A tryptophan, set in a helix beside a leucine, is the landmark of this site on a DUF3846 domain-containing protein. Near it lie a helical face rich in hydrophobic side chains and some strands with accessible backbone groups. The binder is a 68-residue minibinder. Nothing here has been tested at the bench: all structures and all changes in binding are computed.

Target sequence: MRVYGFKKDEQGFMDIENTLQAEQEFVGGLIECTVLTEEIDLVCNDEGWLIGLEPRVMIRELETIIAGDCFICRHDRQGNFKSIKDEDLELINSKVKPISEEALFKAVLLNYFGLL

Starting binder: SEALARRLASESLAELSARVAELIAADFRRRRARGERISATTRPDFNPEDATPEEREAMRVLVELALQ

In silico complex, binder last:
């Protein structure tokens, strides 16, 4: 299964097995799915913040930050995950923003905690 | 607390990011203990009134470093 992955030091198209075990290994725990559009999901750790995973991406429309390694895939009408397409990249970029370590540090402190 | 500020000022951005994540995790655990439903998309926050003195000081220093 071809996905668009966000890891600490790597982002882009990646290949993973379409199995719960491979998906859980990718995110480092149990998965949670957030629908970005009708057919595109973001798959992440369901307890990423609670277990102290580092921030990875911002979801633009929700104005929230996802903690931990995560990936984007499609789903079919039965809710099964399936590969993304090369043409999906423009839509993916419109829905999520990868966060560099510096931008993340500043964004988390300045925008989400109200400490200024 | 000056020792903490000096130590944090010497850390890399990756290390500082990890320390922020630890403070956010502590806040989420307190929120969950109070009965809040926490999901992967719940917005991160840090309530200093519920934090330990060490956590408040660490967050204060991290904010100062982010403002540099």
């Amino acid at each position: 299964m071809r996905v668009y992955g966000f890891k600490k030091d790597e982002q882009g198209f990646m290949d993973i097995e379409n199995t719960l075990q491979a998906e859980q290994e990718f995110v480092g725990g149990l998965i949670e799915c957030t629908v970005l559009t009708e057919e595109i999901d973001l798959v992440c750790n369901d307890e990423g913040w609670l277990i102290g995973l580092e921030p990875r991406v911002m979801i633009r429309e929700l104005e929230t930050i996802i903690a931990g390694d995560c990936f984007i895939c499609r789903h079919d009408r039965q809710g099964n995950f399936k590969s993304i397409k090369d043409e999906d990249l423009e839509l993916i970029n419109s829905k999520v923003k990868p966060i560099s370590e510096e931008a993340l540090f500043k964004a988390v402190l300045l925008n989400y905690f109200g400490l200024l | 607390s000056e020792a903490l500020a000096r130590r944090l000022a010497s850390e890399s951005l990756a290390e500082l990011s990890a320390r922020v994540a630890e403070l956010i995790a502590a806040d989420f655990r307190r929120r969950r203990a109070r009965g809040e439903r926490i999901s992967a998309t719940t917005r991160p926050d840090f309530n200093p009134e519920d934090a330990t003195p060490e956590e408040r000081e660490a967050m204060r220093v991290l904010v100062e470093l982010a403002l540099q």

At the start, the binder's second helix lays Leu13, Leu16 and Val20 against the target's Phe105, and Ile24 and Phe28 against its Trp49. The following loop hydrogen-bonds to the target's Glu32, Leu62 and Thr64, and the third helix returns to Phe105. Each round alters the working design, the best so far, and is compared with it.

Round 1 changes glutamate 11 to methionine, and predicted affinity decreases sharply. Neither side chain at this loop position holds a steady target contact. Elsewhere, the binder's Thr41 and Arg43 lose hydrogen bonds to the target, and its Phe28 leaves the target's Leu50. How so remote a substitution causes this is unclear.

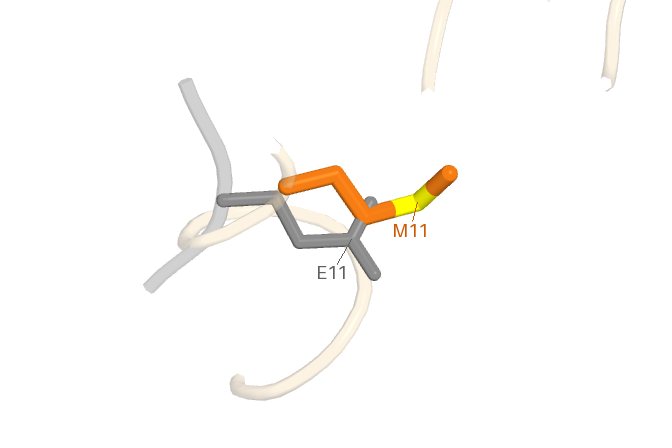
Glutamate 11 to methionine, old binder overlaid on the new pose, with the old side chain gray, the new one orange and no target residue (blue in these close-ups) near enough to draw. The close-ups each come from a single predicted structure, whose polar contacts are dashed; the discussion ignores those that don't recur across predictions.

Round 2 turns valine 20 to aspartate, and the variant ranks far lower. In the second helix, valine rests against the target's Phe105, Val108 and Leu109. With aspartate, no reliable bound arrangement emerges, probably because a carboxylate gives up water there and finds no polar partner.

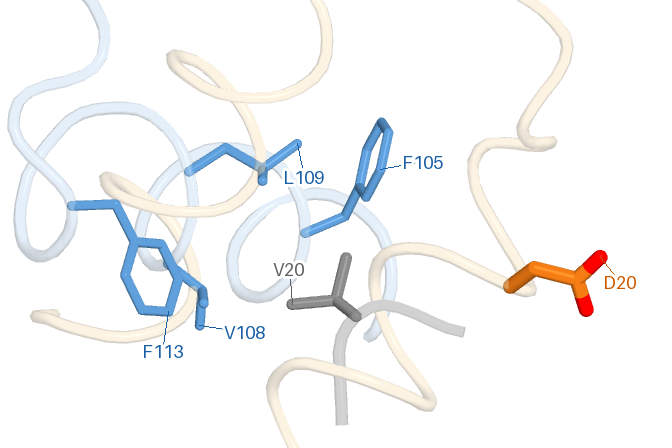
Valine 20 to aspartate, overlaid on the earlier pose, with target Phe105, Val108, Leu109 and Phe113.

With alanine 18 to glutamate in round 3, predicted affinity is essentially unchanged. This second-helix alanine only grazes the target's Glu54. Glutamate forms a salt bridge with the target's Lys8 but also presses against Glu54, so attraction and repulsion may cancel. The starting design stays.

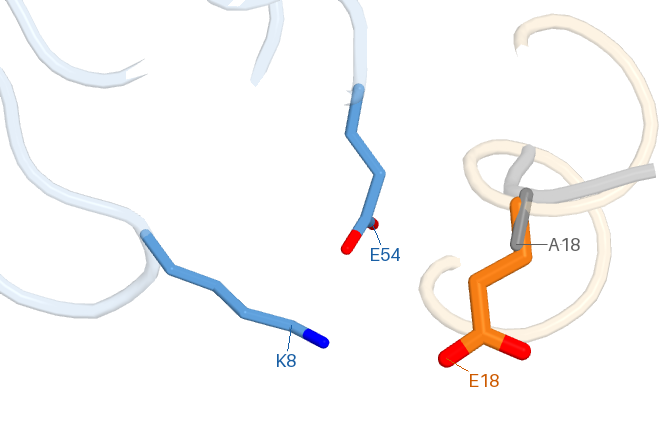
Alanine 18 to glutamate, with target Lys8 and Glu54.

Round 4 combines alanine 18 to arginine with serine 39 to threonine, and is expected to give a weaker binder. Position 18 still just brushes the target's Glu54, as loop position 39 does its Glu32 and Asp46. The binder's Arg43 loses its hydrogen bond, but neither substitution can be singled out.

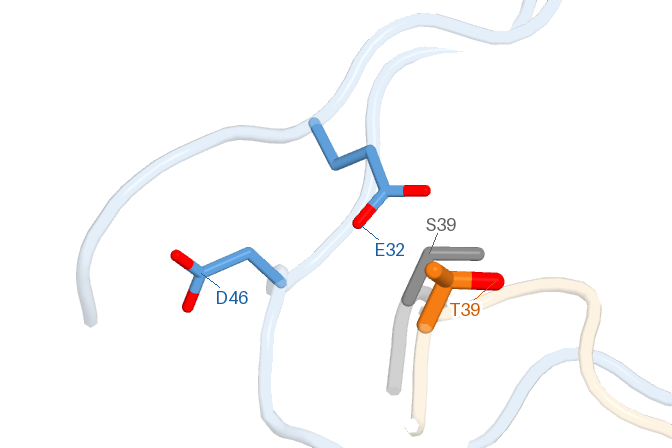
Serine 39 to threonine, with target Glu32 and Asp46.

In round 5, phenylalanine 46 to isoleucine brings a large decrease in predicted affinity. This loop residue trades the target's Phe113 for Tyr112, while the binder's Leu13, Phe28 and Arg43 each lose a contact. A shorter, branched side chain may seat the loop differently than a flat ring does.

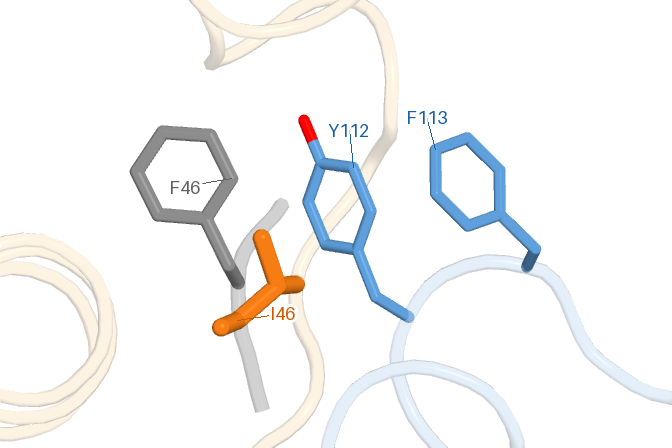
Phenylalanine 46 to isoleucine, with target Tyr112 and Phe113.

Round 6 pairs aspartate 45 to tyrosine with alanine 66 to methionine, and ranks about level. Loop position 45 remains marginal, skimming the target's Tyr112. In the third helix, methionine keeps alanine's contact with the target's Lys106 but not with Phe105. The added bulk brings no evident benefit and is not kept.

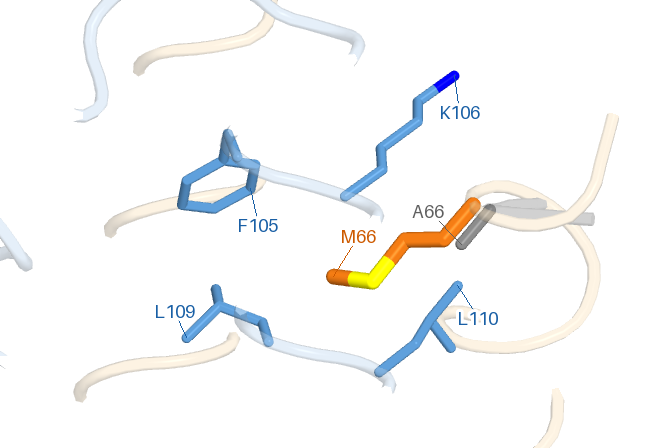
Alanine 66 to methionine, with target Phe105, Lys106, Leu109 and Leu110.

Round 7 makes glutamate 11 to methionine together with leucine 16 to lysine, and predicted affinity increases. Met11 again has no steady partner. Lys16, in the second helix, lies against the target's Phe105 as leucine did; lysine's hydrocarbon stem can cover a ring while its charge stays in water. The binder's Ser17, Ala21 and Pro44 gain the target's Leu104, Pro55 and Ile65, respectively, although Phe28 and Pro44 each give up a contact.

Since methionine alone ranked far lower, the gain presumably needs the lysine, by itself or in combination. Both substitutions enter the working design.

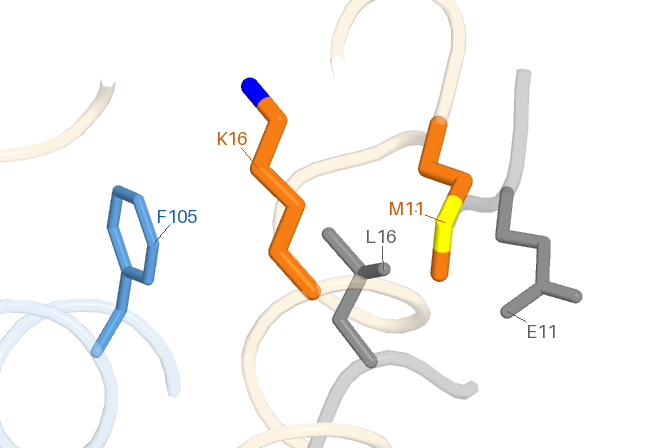
Leucine 16 to lysine and glutamate 11 to methionine, with target Phe105.

Valine 20 to threonine and alanine 21 to proline, in round 8, rank far lower. The original residues touch the target's Phe105, Val108 and Pro55, whereas the variant cannot be placed with confidence. Threonine brings a hydroxyl to a hydrophobic patch and proline disrupts helical hydrogen bonding, so either could be responsible.

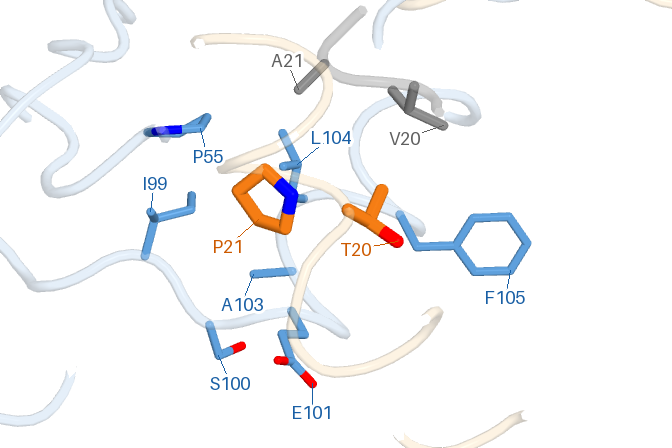
Valine 20 to threonine and alanine 21 to proline, overlaid on the earlier pose, with target Pro55, Glu101, Leu104, Phe105 and neighbors.

Round 9 introduces serine 39 to glycine and leucine 67 to phenylalanine, and predicted affinity decreases. Position 39 stays on the fringe. Near the end of the third helix, position 67 moves from the target's Leu109 to Leu110 and Leu115. The ring may fit less well, or glycine may loosen the loop.

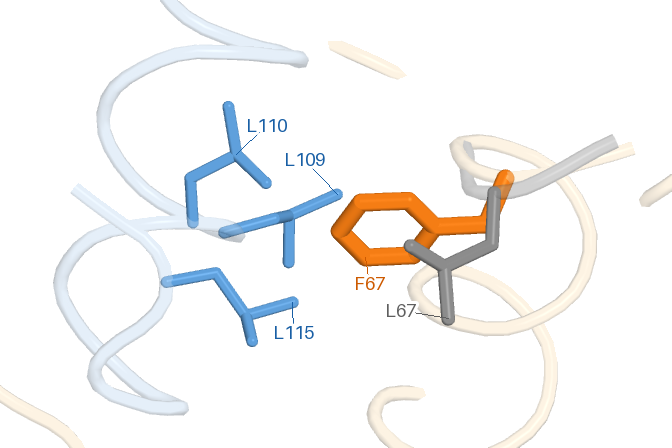
Leucine 67 to phenylalanine, with target Leu109, Leu110 and Leu115.

After phenylalanine 28 to arginine and arginine 29 to glutamate in round 10, a much weaker binder is expected. Both sit in the second helix. Arg28 still meets the target's Trp49, though it is a charged stand-in for an aromatic ring. Glu29 loses the hydrogen bond to the backbone of the target's Leu50, plausibly because a carboxylate cannot donate to a carbonyl. The two effects cannot be separated.

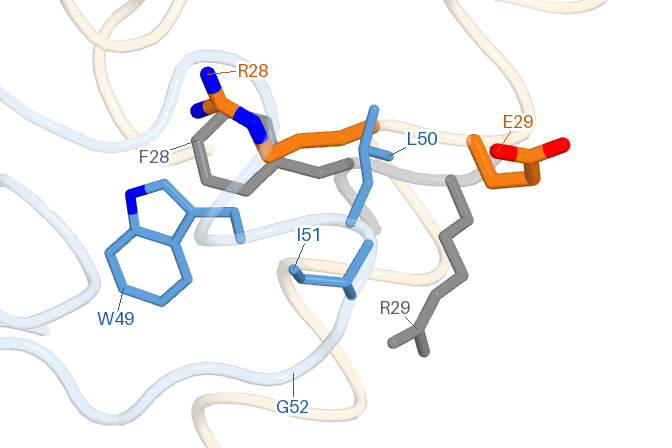
Phenylalanine 28 to arginine and arginine 29 to glutamate, with target Trp49, Leu50, Ile51 and Gly52.

Round 11, glutamate 22 to arginine, leaves the ranking much as it was. Neither side chain at this second-helix position engages the target steadily, which likely explains why reversing the charge matters little. The working design keeps glutamate.

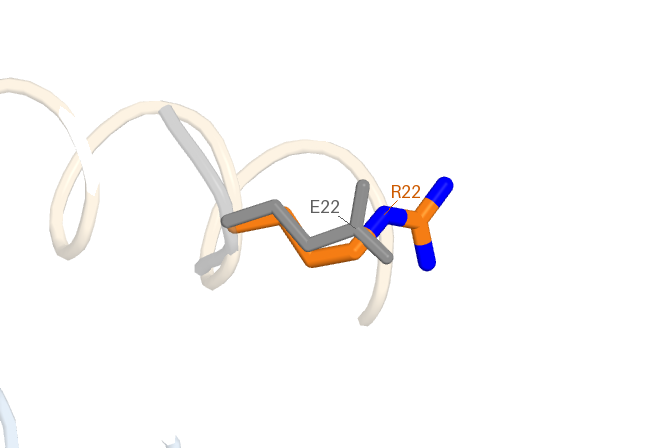
Glutamate 22 to arginine, with no target residue close enough to draw.

Predicted affinity decreases steeply in round 12, with threonine 41 to valine and leucine 62 to tryptophan. In the loop, valine keeps threonine's contact with the target's Thr34 but loses the target's Leu62. In the third helix, tryptophan retains the target's Phe105, while the binder's Ser17 and Ala21 lose their partners. The large ring may displace the second helix, though the missing hydroxyl could also matter.

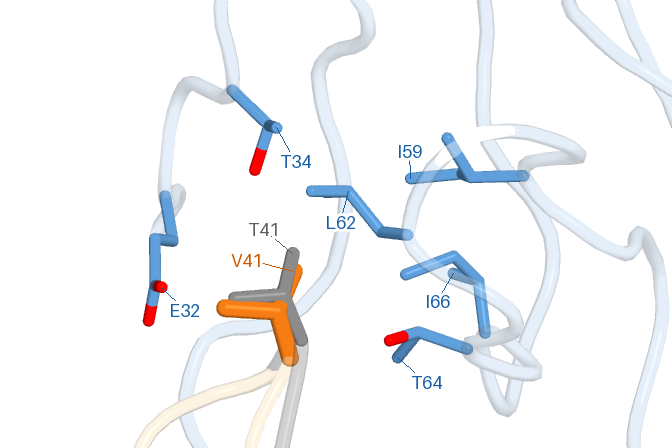
Threonine 41 to valine, with target Glu32, Thr34, Ile59, Leu62, Thr64 and Ile66.

Round 13 takes isoleucine 38 to methionine, and the design ranks lower. Isoleucine reaches from the loop to the target's Leu50; methionine finds no lasting contact, and the binder's Arg29 also stops nestling against Leu50. A compact, branched side chain seems to suit this spot better than a flexible one.

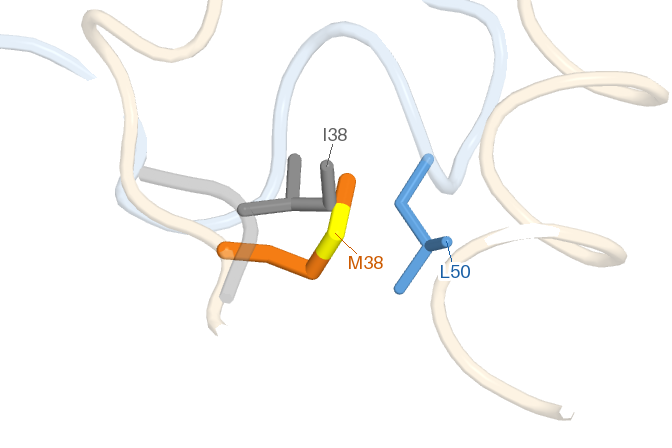
Isoleucine 38 to methionine, with target Leu50.

Round 14 joins arginine 32 to asparagine with alanine 66 to glutamine, and predicted affinity holds roughly steady. In the second helix, Asn32 keeps the target's Leu50 but loses the salt bridge to Glu47. Gln66, like alanine, touches the target's Phe105 and Leu109. The salt bridge appears dispensable, unless glutamine compensates. Neither substitution is kept.

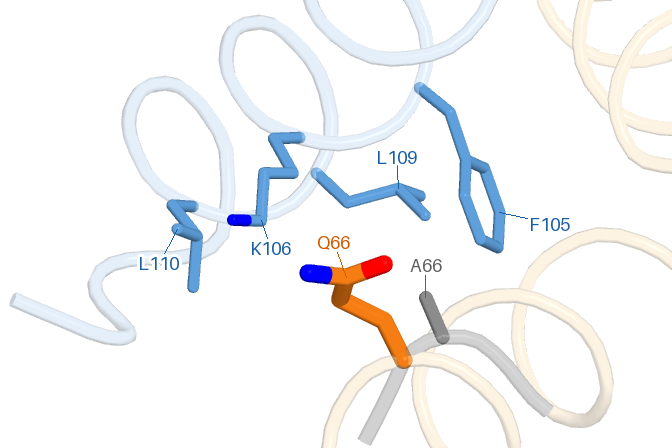
Alanine 66 to glutamine, with target Phe105, Lys106, Leu109 and Leu110.

Isoleucine 24 to arginine, in round 15, is expected to make a far weaker binder. Arginine still lies against the target's Trp49, but earlier in the same helix the binder's Leu13 and Ser17 come away from the target's Glu101. A long, charged side chain probably fits poorly here and shifts the helix.

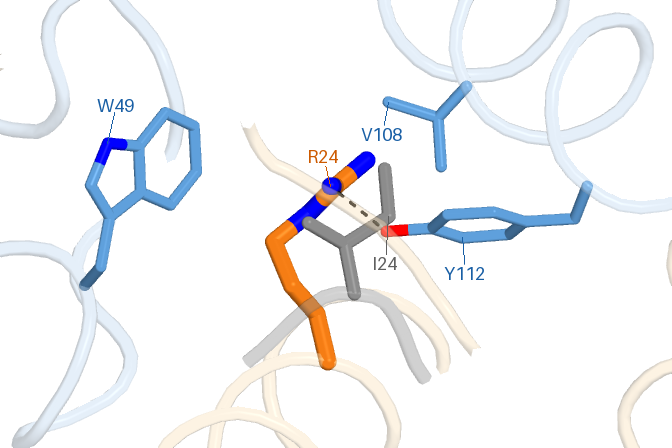
Isoleucine 24 to arginine, with target Trp49, Val108 and Tyr112.

Round 16 makes leucine 13 to proline and phenylalanine 28 to leucine, and ranks much lower. Leu13 spans the target's Glu101, Glu102 and Phe105, whereas proline hardly reaches Glu101. Leu28 retains the target's Trp49. Lost cover at the start of the helix is a plausible cause, but the smaller residue at 28 may contribute.

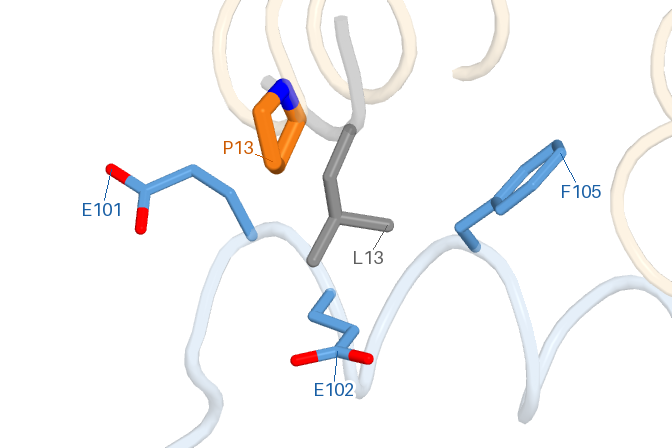
Leucine 13 to proline, with target Glu101, Glu102 and Phe105.

In round 17, isoleucine 24 to glutamate causes a large decrease in predicted affinity. Glutamate keeps the target's Trp49 and adds Val108, while the binder's Thr41, Pro44 and Met59 lose contacts. Both charges have now fared badly here, suggesting that position 24 needs a hydrophobic side chain.

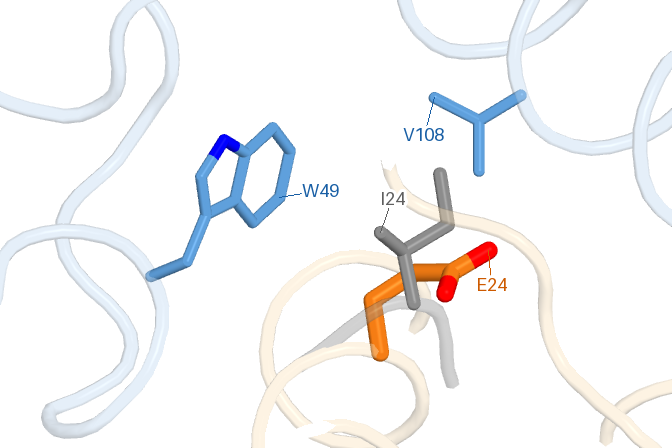
Isoleucine 24 to glutamate, with target Trp49 and Val108.

Round 18 couples alanine 14 to methionine with leucine 62 to isoleucine, and a weaker binder is expected. Position 14 stays peripheral in the second helix, grazing the target's Lys8 instead of Glu101. The binder's Ile62 loses the target's Phe105, perhaps because its earlier branch point changes its reach, though the pair leaves the cause open.

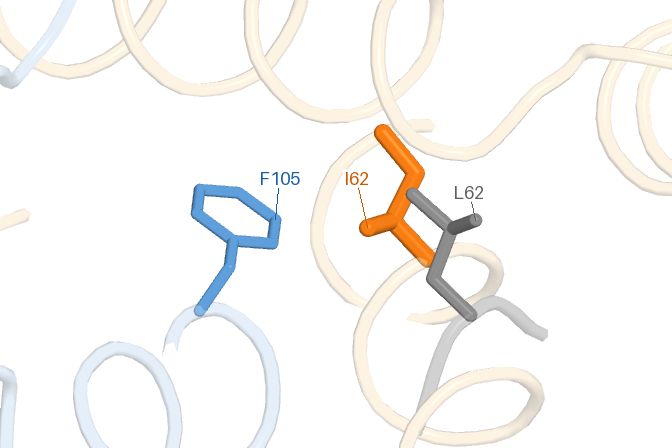
Leucine 62 to isoleucine, with target Phe105.

Round 19 changes alanine 18 to arginine, and the variant ranks higher. Neither residue has a steady target contact, but the binder's Ser17 gains the target's Phe105 and its Ala21 gains Leu104. The effect looks indirect, perhaps a slight reseating of the helix. Round 4 differed in carrying Thr39 and lacking Met11 and Lys16, so context may matter. Arg18 joins the working design.

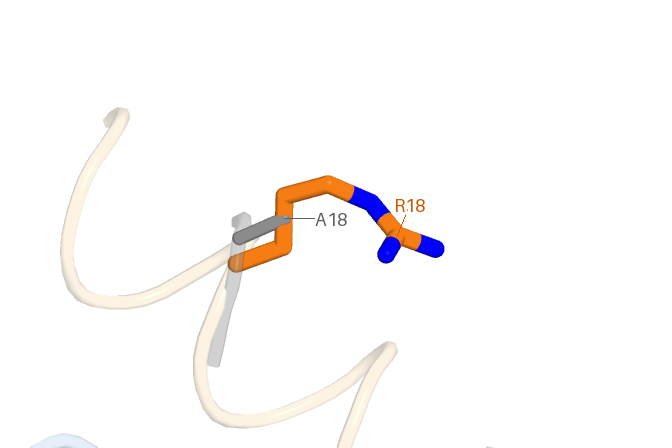
Alanine 18 to arginine, with no target residue close enough to draw.

The best design overall carries Met11, Lys16 and Arg18. It ranks far higher than the start, and its interface is predicted with confidence.

Final binder: SEALARRLASMSLAEKSRRVAELIAADFRRRRARGERISATTRPDFNPEDATPEEREAMRVLVELALQ

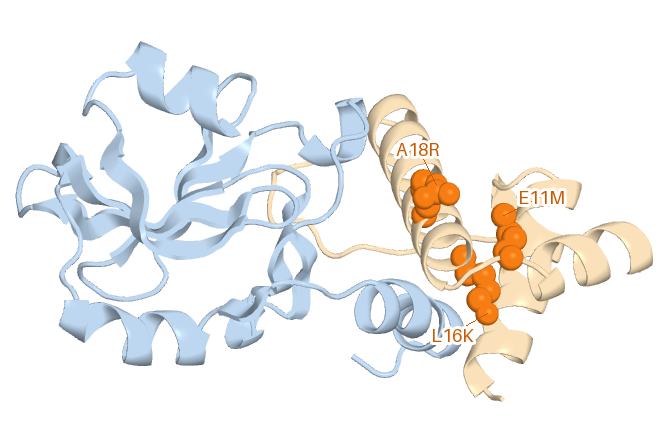
The final complex, target pale blue and binder pale orange, with side chains that differ from the start as orange spheres.

For this target, the predictions favor close cover of Phe105, Val108 and Trp49. On the binder, that means hydrophobic valine at 20 and isoleucine at 24, supported by leucines at 13 and 62 and phenylalanine at 28, although those three were only changed in pairs. Lysine suits position 16 alongside Met11, and arginine helps at 18 in that setting.

Around the target's Leu50, the predictions favor branched Ile38 and a hydrogen-bond donor such as Arg29. They also favor an aromatic residue at 46 and a loop that keeps its hydrogen bonds to the target's Glu32, Leu62 and Thr64. Binder positions 22, 32, 45 and 66 appear more tolerant. What they disfavor most clearly is charge at 20 or 24, with proline in the second helix and extra bulk at 62 also suspect.